# Designing a minibinder against a universal stress protein

Our target is a universal stress protein from Algiphilus, possibly a single domain of it: MEGYRHILAAVEAQEDDGPRVLHHAWGLAQRFEARLSLVHVVEYLPVDPAGDALLATPLDLTHERREQAQKTLDGWCTDAGITVADTWVTVGSITQEILRARGESGADLIVIGHRSRRGLAALFSSTDDGVLHHACCDVLAMHLD

We start from this 68-residue minibinder: SLEEEAEEALERFMRYARRRGPRIFVTDADDYEALAAALDFPVVEEDGVVEQRFRRGGRELVLTAVRR

A model of the two together, with the target as the first chain:
């Protein structure tokens, strides 16, 4: 019957949640014979308008967090023998960057993990910026706990 | 286990192609109820795999969940 061609998984760069979503999405990709791509969003740190010239800027810290997240995701994939088509490690709002990665990848399924009903509801915000209002594909929301 | 059986049922439903737009799948009934409440549509009290439709922002969306 119908299936998916390209799955995009939103993966946290945390030892507990990240691998759980990654492995579940990989299992789906294998069962549907689909490509798997990953997205992880690093949120901006606030800019200090009074900042001291000798400290690292919040933008520099954000780039270091992006690089570390990339290494973490790559390591998990290598260790588990998971083949991904692309990995997006981006900076910005979680919902907007997931939707951007969906558009760039052409994914027809988004897999997202969550731990609470409040977190789940936030992904489907009543605003026009929510995943529900802008998703052009199916979404699987998996409960992590 | 019941959880493994429920996931297999959901995956079978995901393959089945009778849909009218983007679908949202959840893995347990509490998530289904939370989404239904957040989206302001009635909660259906049924067992098994359920499907509801709603309109938001001029779009028709399909919510699908495995209920226990």
């Amino acid at each position: 019957m119908e299936g998916y061609r390209h799955i995009l998984a939103a993966v946290e760069a945390q030892e507990d949640d990240g691998p759980r979503v990654l492995h579940h999405a990989w299992g789906l990709a294998q069962r549907f014979e689909a490509r798997l791509s990953l997205v992880h969003v690093v949120e901006y740190l606030p800019v200090d308008p009074a900042g001291d010239a000798l400290l690292a800027t919040p933008l520099d810290l954000t780039h270091e967090r992006r690089e570390q997240a990339q290494k973490t995701l790559d390591g998990w994939c290598t260790d588990a023998g998971i083949t991904v088509a692309d990995t997006w490690v981006t900076v910005g709002s979680i919902t907007q960057e997931i939707l951007r990665a969906r558009g760039e990848s052409g994914a027809d399924l988004i897999v997202i993990g969550h731990r609470s009903r409040r977190g789940l509801a936030a992904l489907f915000s009543s605003t026009d910026d929510g995943v529900l209002h802008h998703a052009c594909c199916d979404v699987l929301a998996m409960h992590l706990d | 286990s019941l959880e493994e059986e429920a996931e297999e049922a959901l995956e079978r439903f995901m393959r089945y192609a009778r849909r009218r737009g983007p679908r949202i799948f959840v893995t347990d009934a509490d998530d289904y109820e939370a989404l239904a409440a957040a989206l302001d549509f009635p909660v259906v009290e049924e067992d098994g795999v359920v499907e509801q439709r709603f309109r938001r922002g001029g779009r028709e969306l399909v919510l699908t969940a495995v209920r226990r």

The site centres on the target strand from D138 to H143. On one side lie the target's N-terminus and a helix bearing H24, L28, R31 and F32; on the other are its L120, F124 and L132. The binder brings two helices and four strands. Every structure and outcome here comes from computation, and none from experiment.

We compare each mutant with the parent, the best design so far, which stays in place unless a mutant beats it.

## The first helix and the paired strand

We begin with E11D and P22I. Binder E11 forms a salt bridge with target R31, and P22 rests against target C137. Predicted binding is sharply reduced, and the mutant cannot be placed reliably. Aspartate may be too short for the bridge, or the loop may need proline's rigidity.

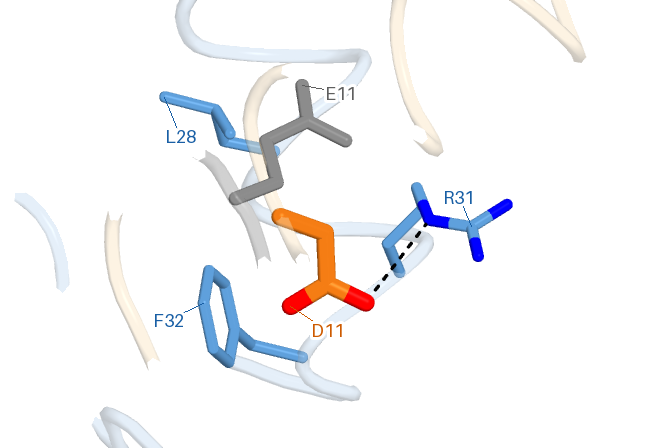
E11D beside target L28, R31 and F32, with the old side chain in gray, the new in orange and target residues in blue. Each close-up shows one of several predicted models, with close polar atoms joined by dashes; the text counts only contacts that most of the models share.

Now take M14L, I24V and V44E. M14 packs against target Y4 and L109, I24 against target F124 and L132, and V44 has no lasting contact. The modelled interaction gets much weaker, and the pose is uncertain. Shortening the two hydrophobic side chains may loosen the packing.

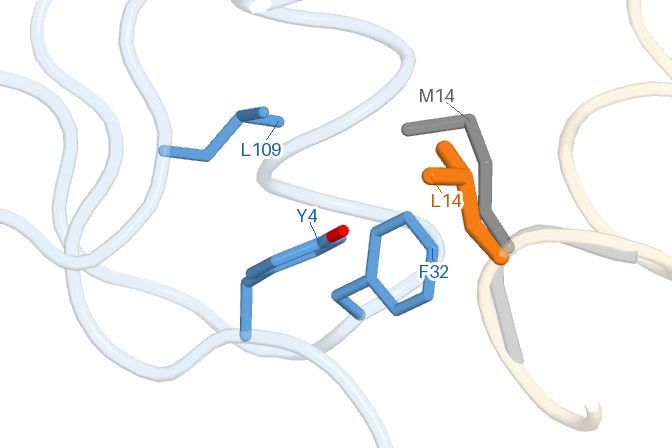
M14L near target Y4, F32 and L109.

## Around the loop after the first strand

D31T comes paired with L61V. D31 hydrogen-bonds to target H114 and H143 and touches L120, while L61 lies against target L132. This mutant badly underperforms in silico and has no dependable pose. Either shorter reach or a changed shape could be responsible.

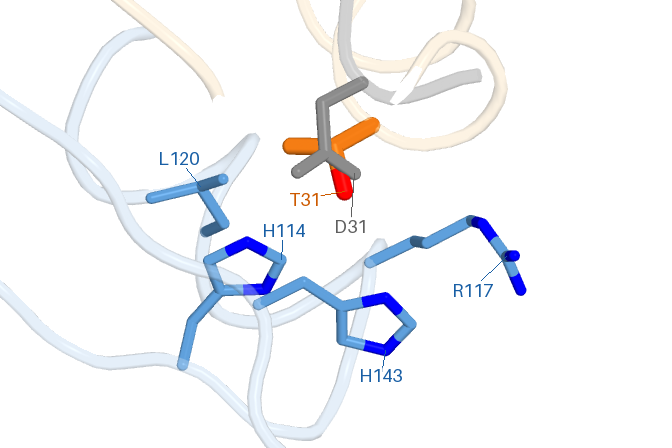
D31T among target H114, R117, L120 and H143.

What about D31P alone, at that same histidine contact? Predicted affinity decreases, again without a trustworthy pose. Neither proline nor threonine supplies a carboxylate, which this parent may need beside the histidines.

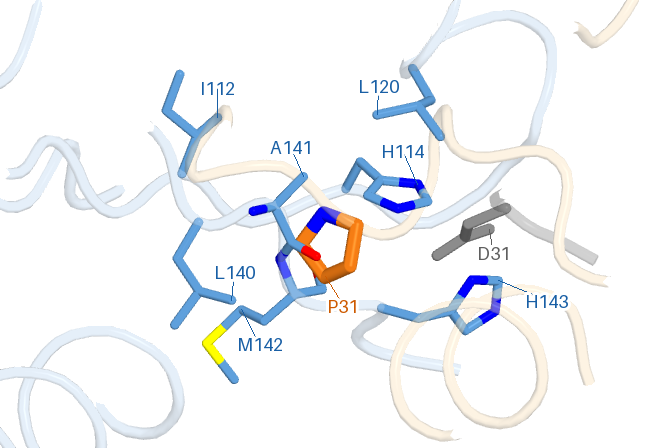
D31P, overlaid on the parent's pose, near target H114, L120 and H143.

## The helices and their neighbours

A17Y, L39H and R59M change residues at the margins: A17 grazes target E2, L39 target F124, and R59 target H133 and C136. The combination is predicted to impair binding severely, and no clear pose emerges. Such faint contacts do not explain the loss.

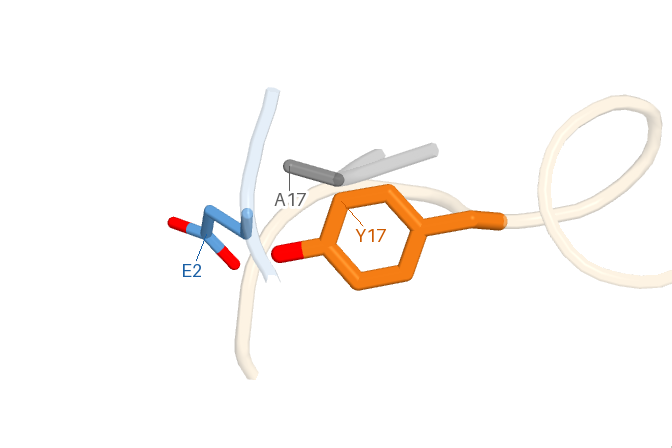
A17Y, overlaid on the parent's pose, beside target E2.

L10M alters a leucine that only brushes target L140. The modelled interaction gets far weaker and its geometry becomes unreliable. Perhaps leucine's branched shape helps seat the helix.

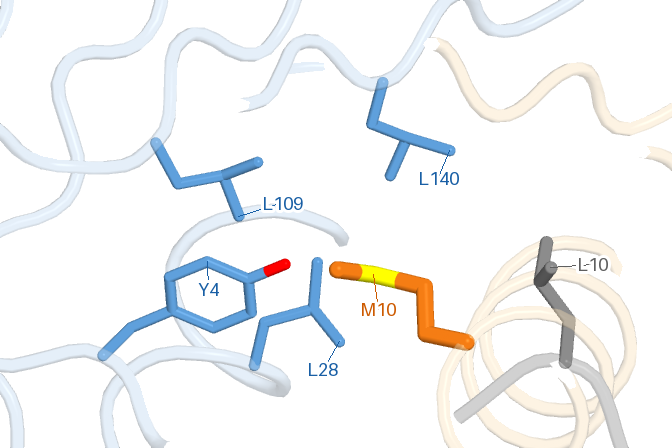
L10M amid target Y4, L28, L109 and L140.

Next we combine A17T, at the edge near target E2, with L35I, where leucine packs against target L120 and F124. Predicted binding is reduced, with no settled pose. Both new residues are beta-branched, which helices tend to tolerate poorly.

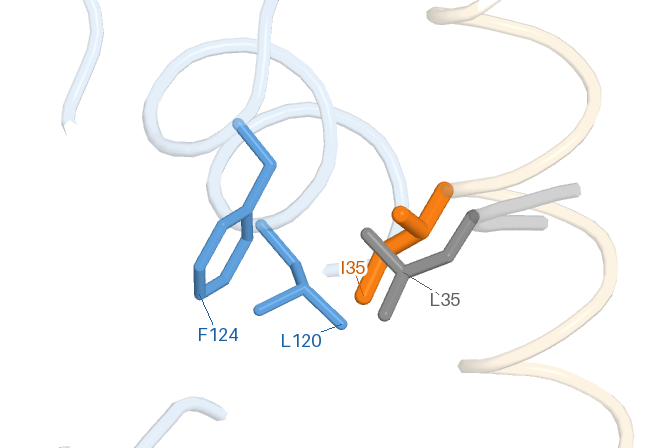
L35I next to target L120 and F124.

## Along the central strand

A17T appears again, now with R23I. R23 hydrogen-bonds to target Y4, forms a salt bridge with D138 and pairs its backbone with V139. Predicted affinity decreases steeply, and placement is uncertain. Isoleucine cannot make those polar side-chain contacts, though A17T may share the blame.

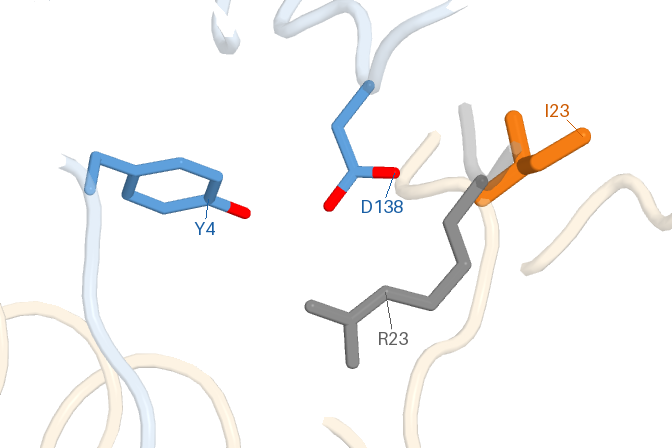
R23I, overlaid on the parent's pose, near target Y4 and D138.

Consider T27I, A29F and F54V. T27 touches target M142 and hydrogen-bonds to the backbone of H143; A29 and F54 have no steady partner. This mutant outperforms in silico and becomes the parent. I27 packs on target L140 and makes backbone hydrogen bonds with A141 and H143. F29 settles against target H24, L140 and M142, while V54 stays off the interface. Elsewhere, binder R18 gains a hydrogen bond to target G3's backbone, and F25 leaves target D138. Fuller strand pairing and hydrophobic burial probably help, but we cannot credit any single mutation.

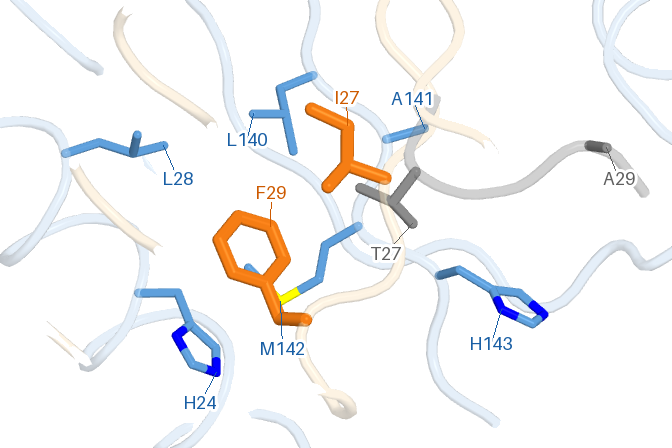
T27I and A29F with target H24, L28 and L140 through H143.

## The sheet and its surroundings

R55E reverses a charge on the third strand that makes no consistent target contact. It is predicted to impair binding greatly. E55 finds no partner either, but the binder shifts: its E7 and E11 lose packing on target R31, and its E5 bridges to target R20. The effect is presumably indirect.

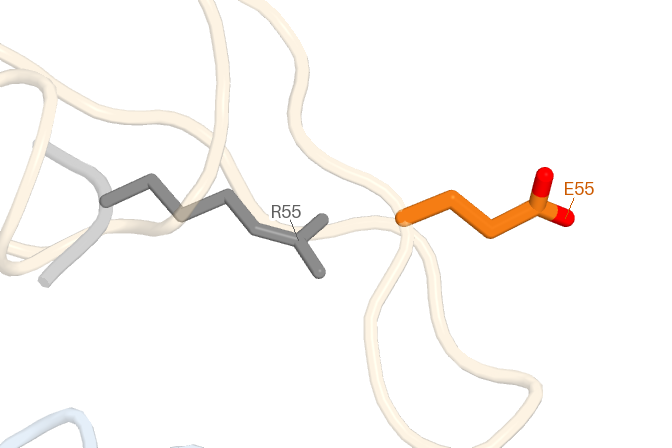
R55E, with the parent overlaid on the mutant's pose and no target residue close enough to draw.

D28L replaces an aspartate that just reaches target H143. Predicted binding is strongly reduced, and the docking is doubtful. That light contact says little about why; aspartate may support the adjoining turn.

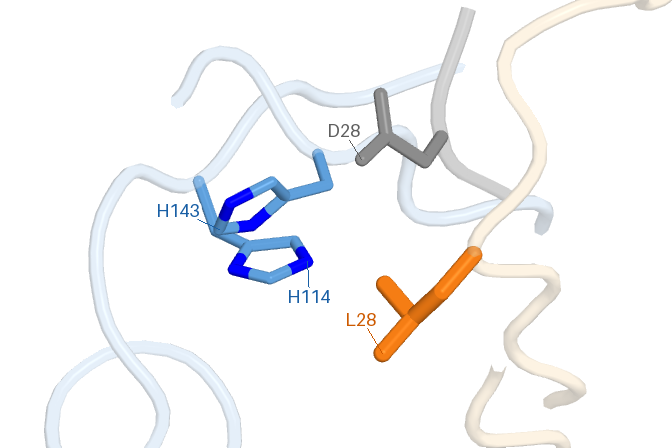
D28L near target H114 and H143.

V43I, E51V and T64R all affect residues without stable target contacts. The mutant underperforms by a wide margin in silico and lacks a convincing pose. The contacts offer no explanation, though the binder's own fold may suffer.

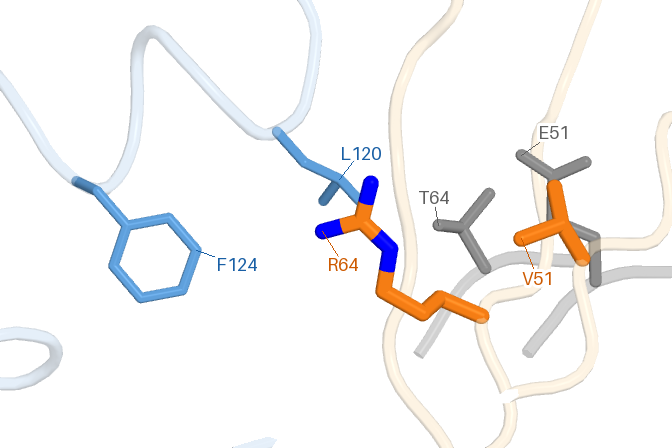
T64R and E51V, overlaid on the parent's pose, with target L120 and F124.

## Facing the target's helix and N-terminus

We turn to R15E, P22R and D28S. In this parent, R15 packs on target F32, P22 skims target D138, and D28 skims target H143. The modelled interaction gets considerably weaker. E15 and S28 keep those contacts and R22 has none, but the pose moves, separating binder M14 from target F32 and binder R68 from target A135. A new salt bridge from binder R23 to target D138 apparently cannot compensate.

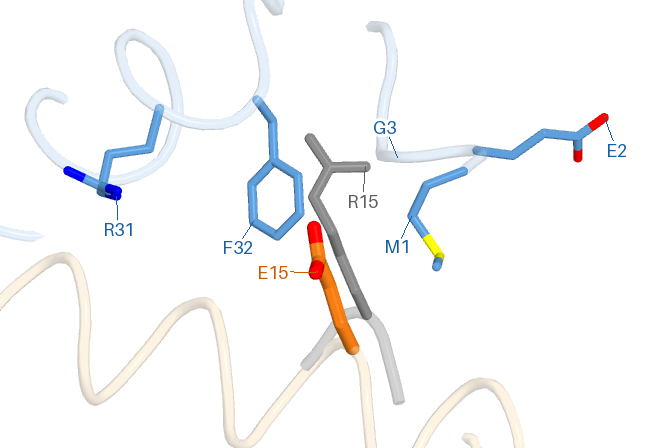
R15E near target M1, E2, G3, R31 and F32.

E3R, L10Q and R15I all lie on the first helix, where E3 hydrogen-bonds to target H23, L10 packs on target L28, and R15 on target F32. Predicted affinity decreases markedly, leaving no credible pose. Putting polar glutamine against a leucine is one plausible cost.

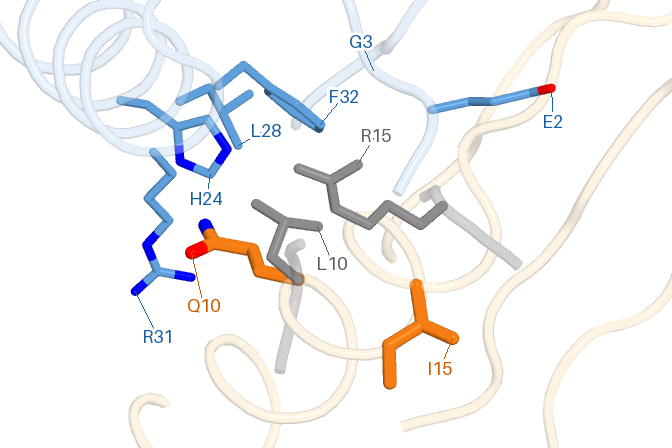
L10Q and R15I facing target H24, L28, R31 and F32.

With L10A and R19S, we trim the residues touching target L28 and E2, respectively. Predicted binding is much reduced. The binder shifts, A10 meets target R31 instead, and S19 loses contact. Every replacement for L10 has fared poorly, suggesting that its shape matters, although only L10M was tried alone.

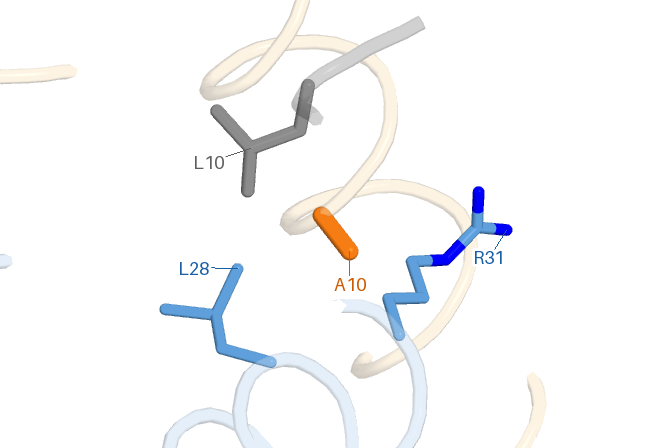
L10A beside target L28 and R31.

Now for R15M and R18K. R15 lies on target F32. R18 contacts target M1 through Y4 and forms salt bridges with target D108 and D138. The pair is predicted to improve binding, so we carry it forward. M15 keeps F32 and adds target E2 and G3, while K18 packs on target G3 and Y4 without the bridges. Methionine's flexible, unbranched chain may suit this surface, but the two mutations are not tested separately.

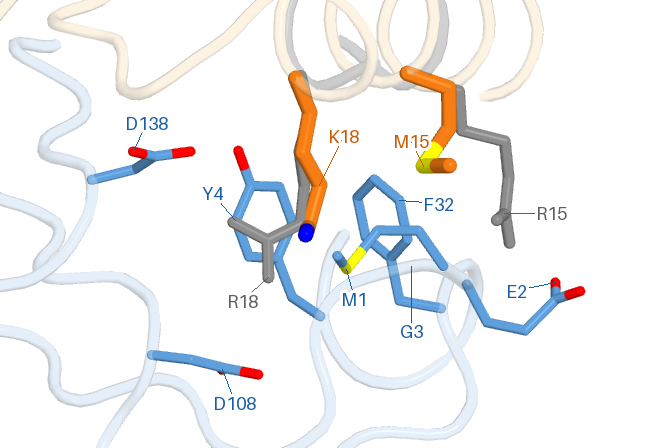
R18K and R15M among target M1 through Y4, F32, D108 and D138.

## The edges of the interface

E3N and R68S alter opposite ends of the binder. E3 hydrogen-bonds to target H23; R68 packs on target C136 and C137 and hydrogen-bonds to the latter's backbone. The modelled interaction gets weaker. Neither shorter residue holds a contact, which probably outweighs binder M14's new packing on target L28 and L109.

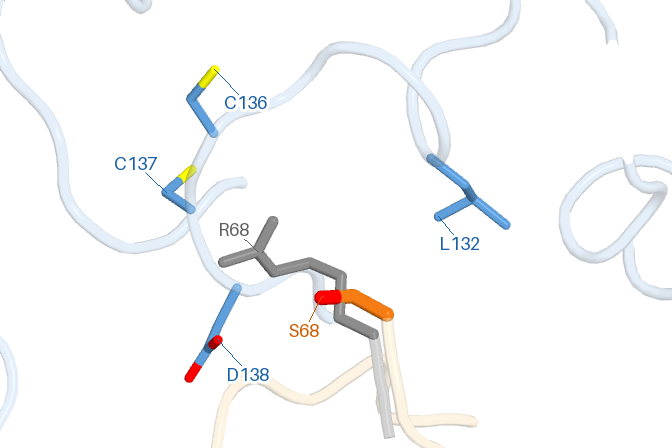
R68S near target L132, C136, C137 and D138.

Y32T, on the second helix, removes a tyrosine that packs against and hydrogen-bonds to target H24. Predicted affinity increases, and this becomes the parent. T32 has no steady target contact, but binder M14 now packs on target L109. Removing the bulky ring may let the first helix sit better.

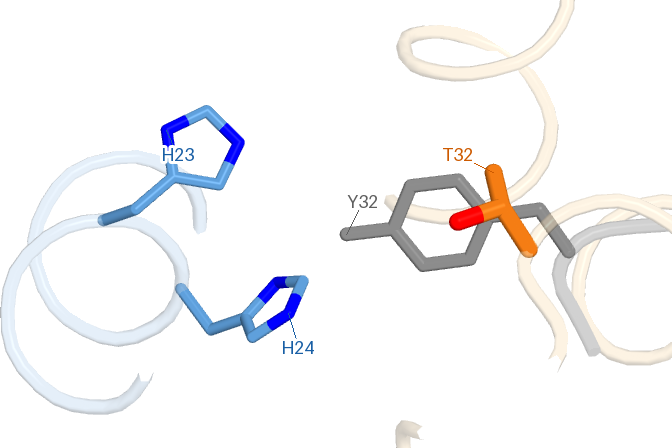
Y32T near target H23 and H24.

Then we try E11Q with I24Y. E11 packs on target R31 and F32 and forms a salt bridge with R31; I24 lies against target F124 and L132. The mutant underperforms substantially in silico. Q11 exchanges the bridge for hydrogen bonds, and Y24 touches target L132 and V139 but loses F124. Binder F29 also leaves target L140, and R68 leaves target C137. Lost charge, excess bulk or both could be at work.

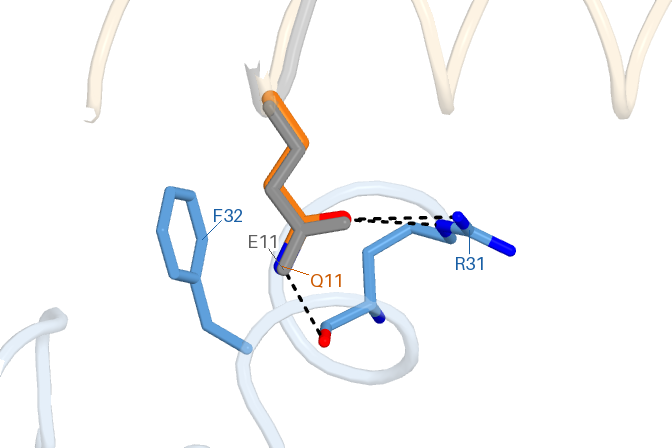
E11Q beside target R31 and F32.

## What the target wants

The best design carries R15M, R18K, T27I, A29F, Y32T and F54V. Its predicted binding is greatly improved over the start, and its modelled interface is confident: SLEEEAEEALERFMMYAKRRGPRIFVIDFDDTEALAAALDFPVVEEDGVVEQRVRRGGRELVLTAVRR

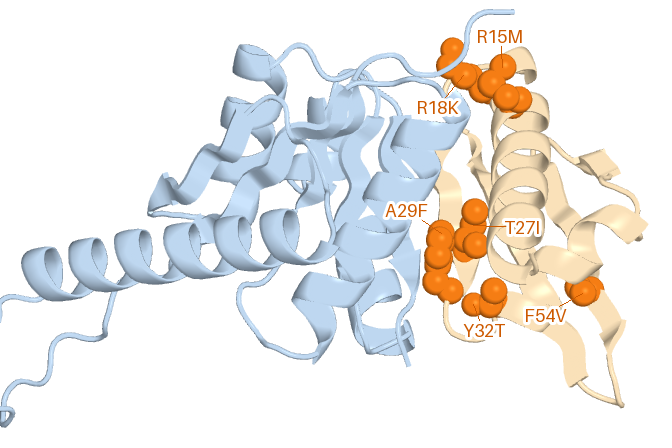
The whole final complex, with the target in pale blue, the binder in pale orange and side chains that differ from the start as orange spheres.

The predictions favor a binder whose residues 23 to 29 pair, backbone to backbone, with target V139, A141 and H143. That strand wants hydrophobic side chains on both faces: I24 and V26 toward target F124, F25 and I27 on target L140, and aromatic F29 against target H24, L140 and M142.

On the first helix, they favor L10 and M14 against target L28, with M14 also reaching F32 and L109, and acidic E11 opposite target R31. Long, flexible M15 and K18 cover the target's N-terminus. At the edges, keep E3 for target H23 and R68 for target C137 and D138, and prefer small threonine to tyrosine at binder position 32.

Avoid replacing binder L10, resizing I24, or shortening or neutralizing E11, remembering that much of this evidence comes from combined mutations. Be wary of D28L, D31P and R55E, each predicted to impair binding on its own. A residue that scarcely meets the target is not necessarily free to change.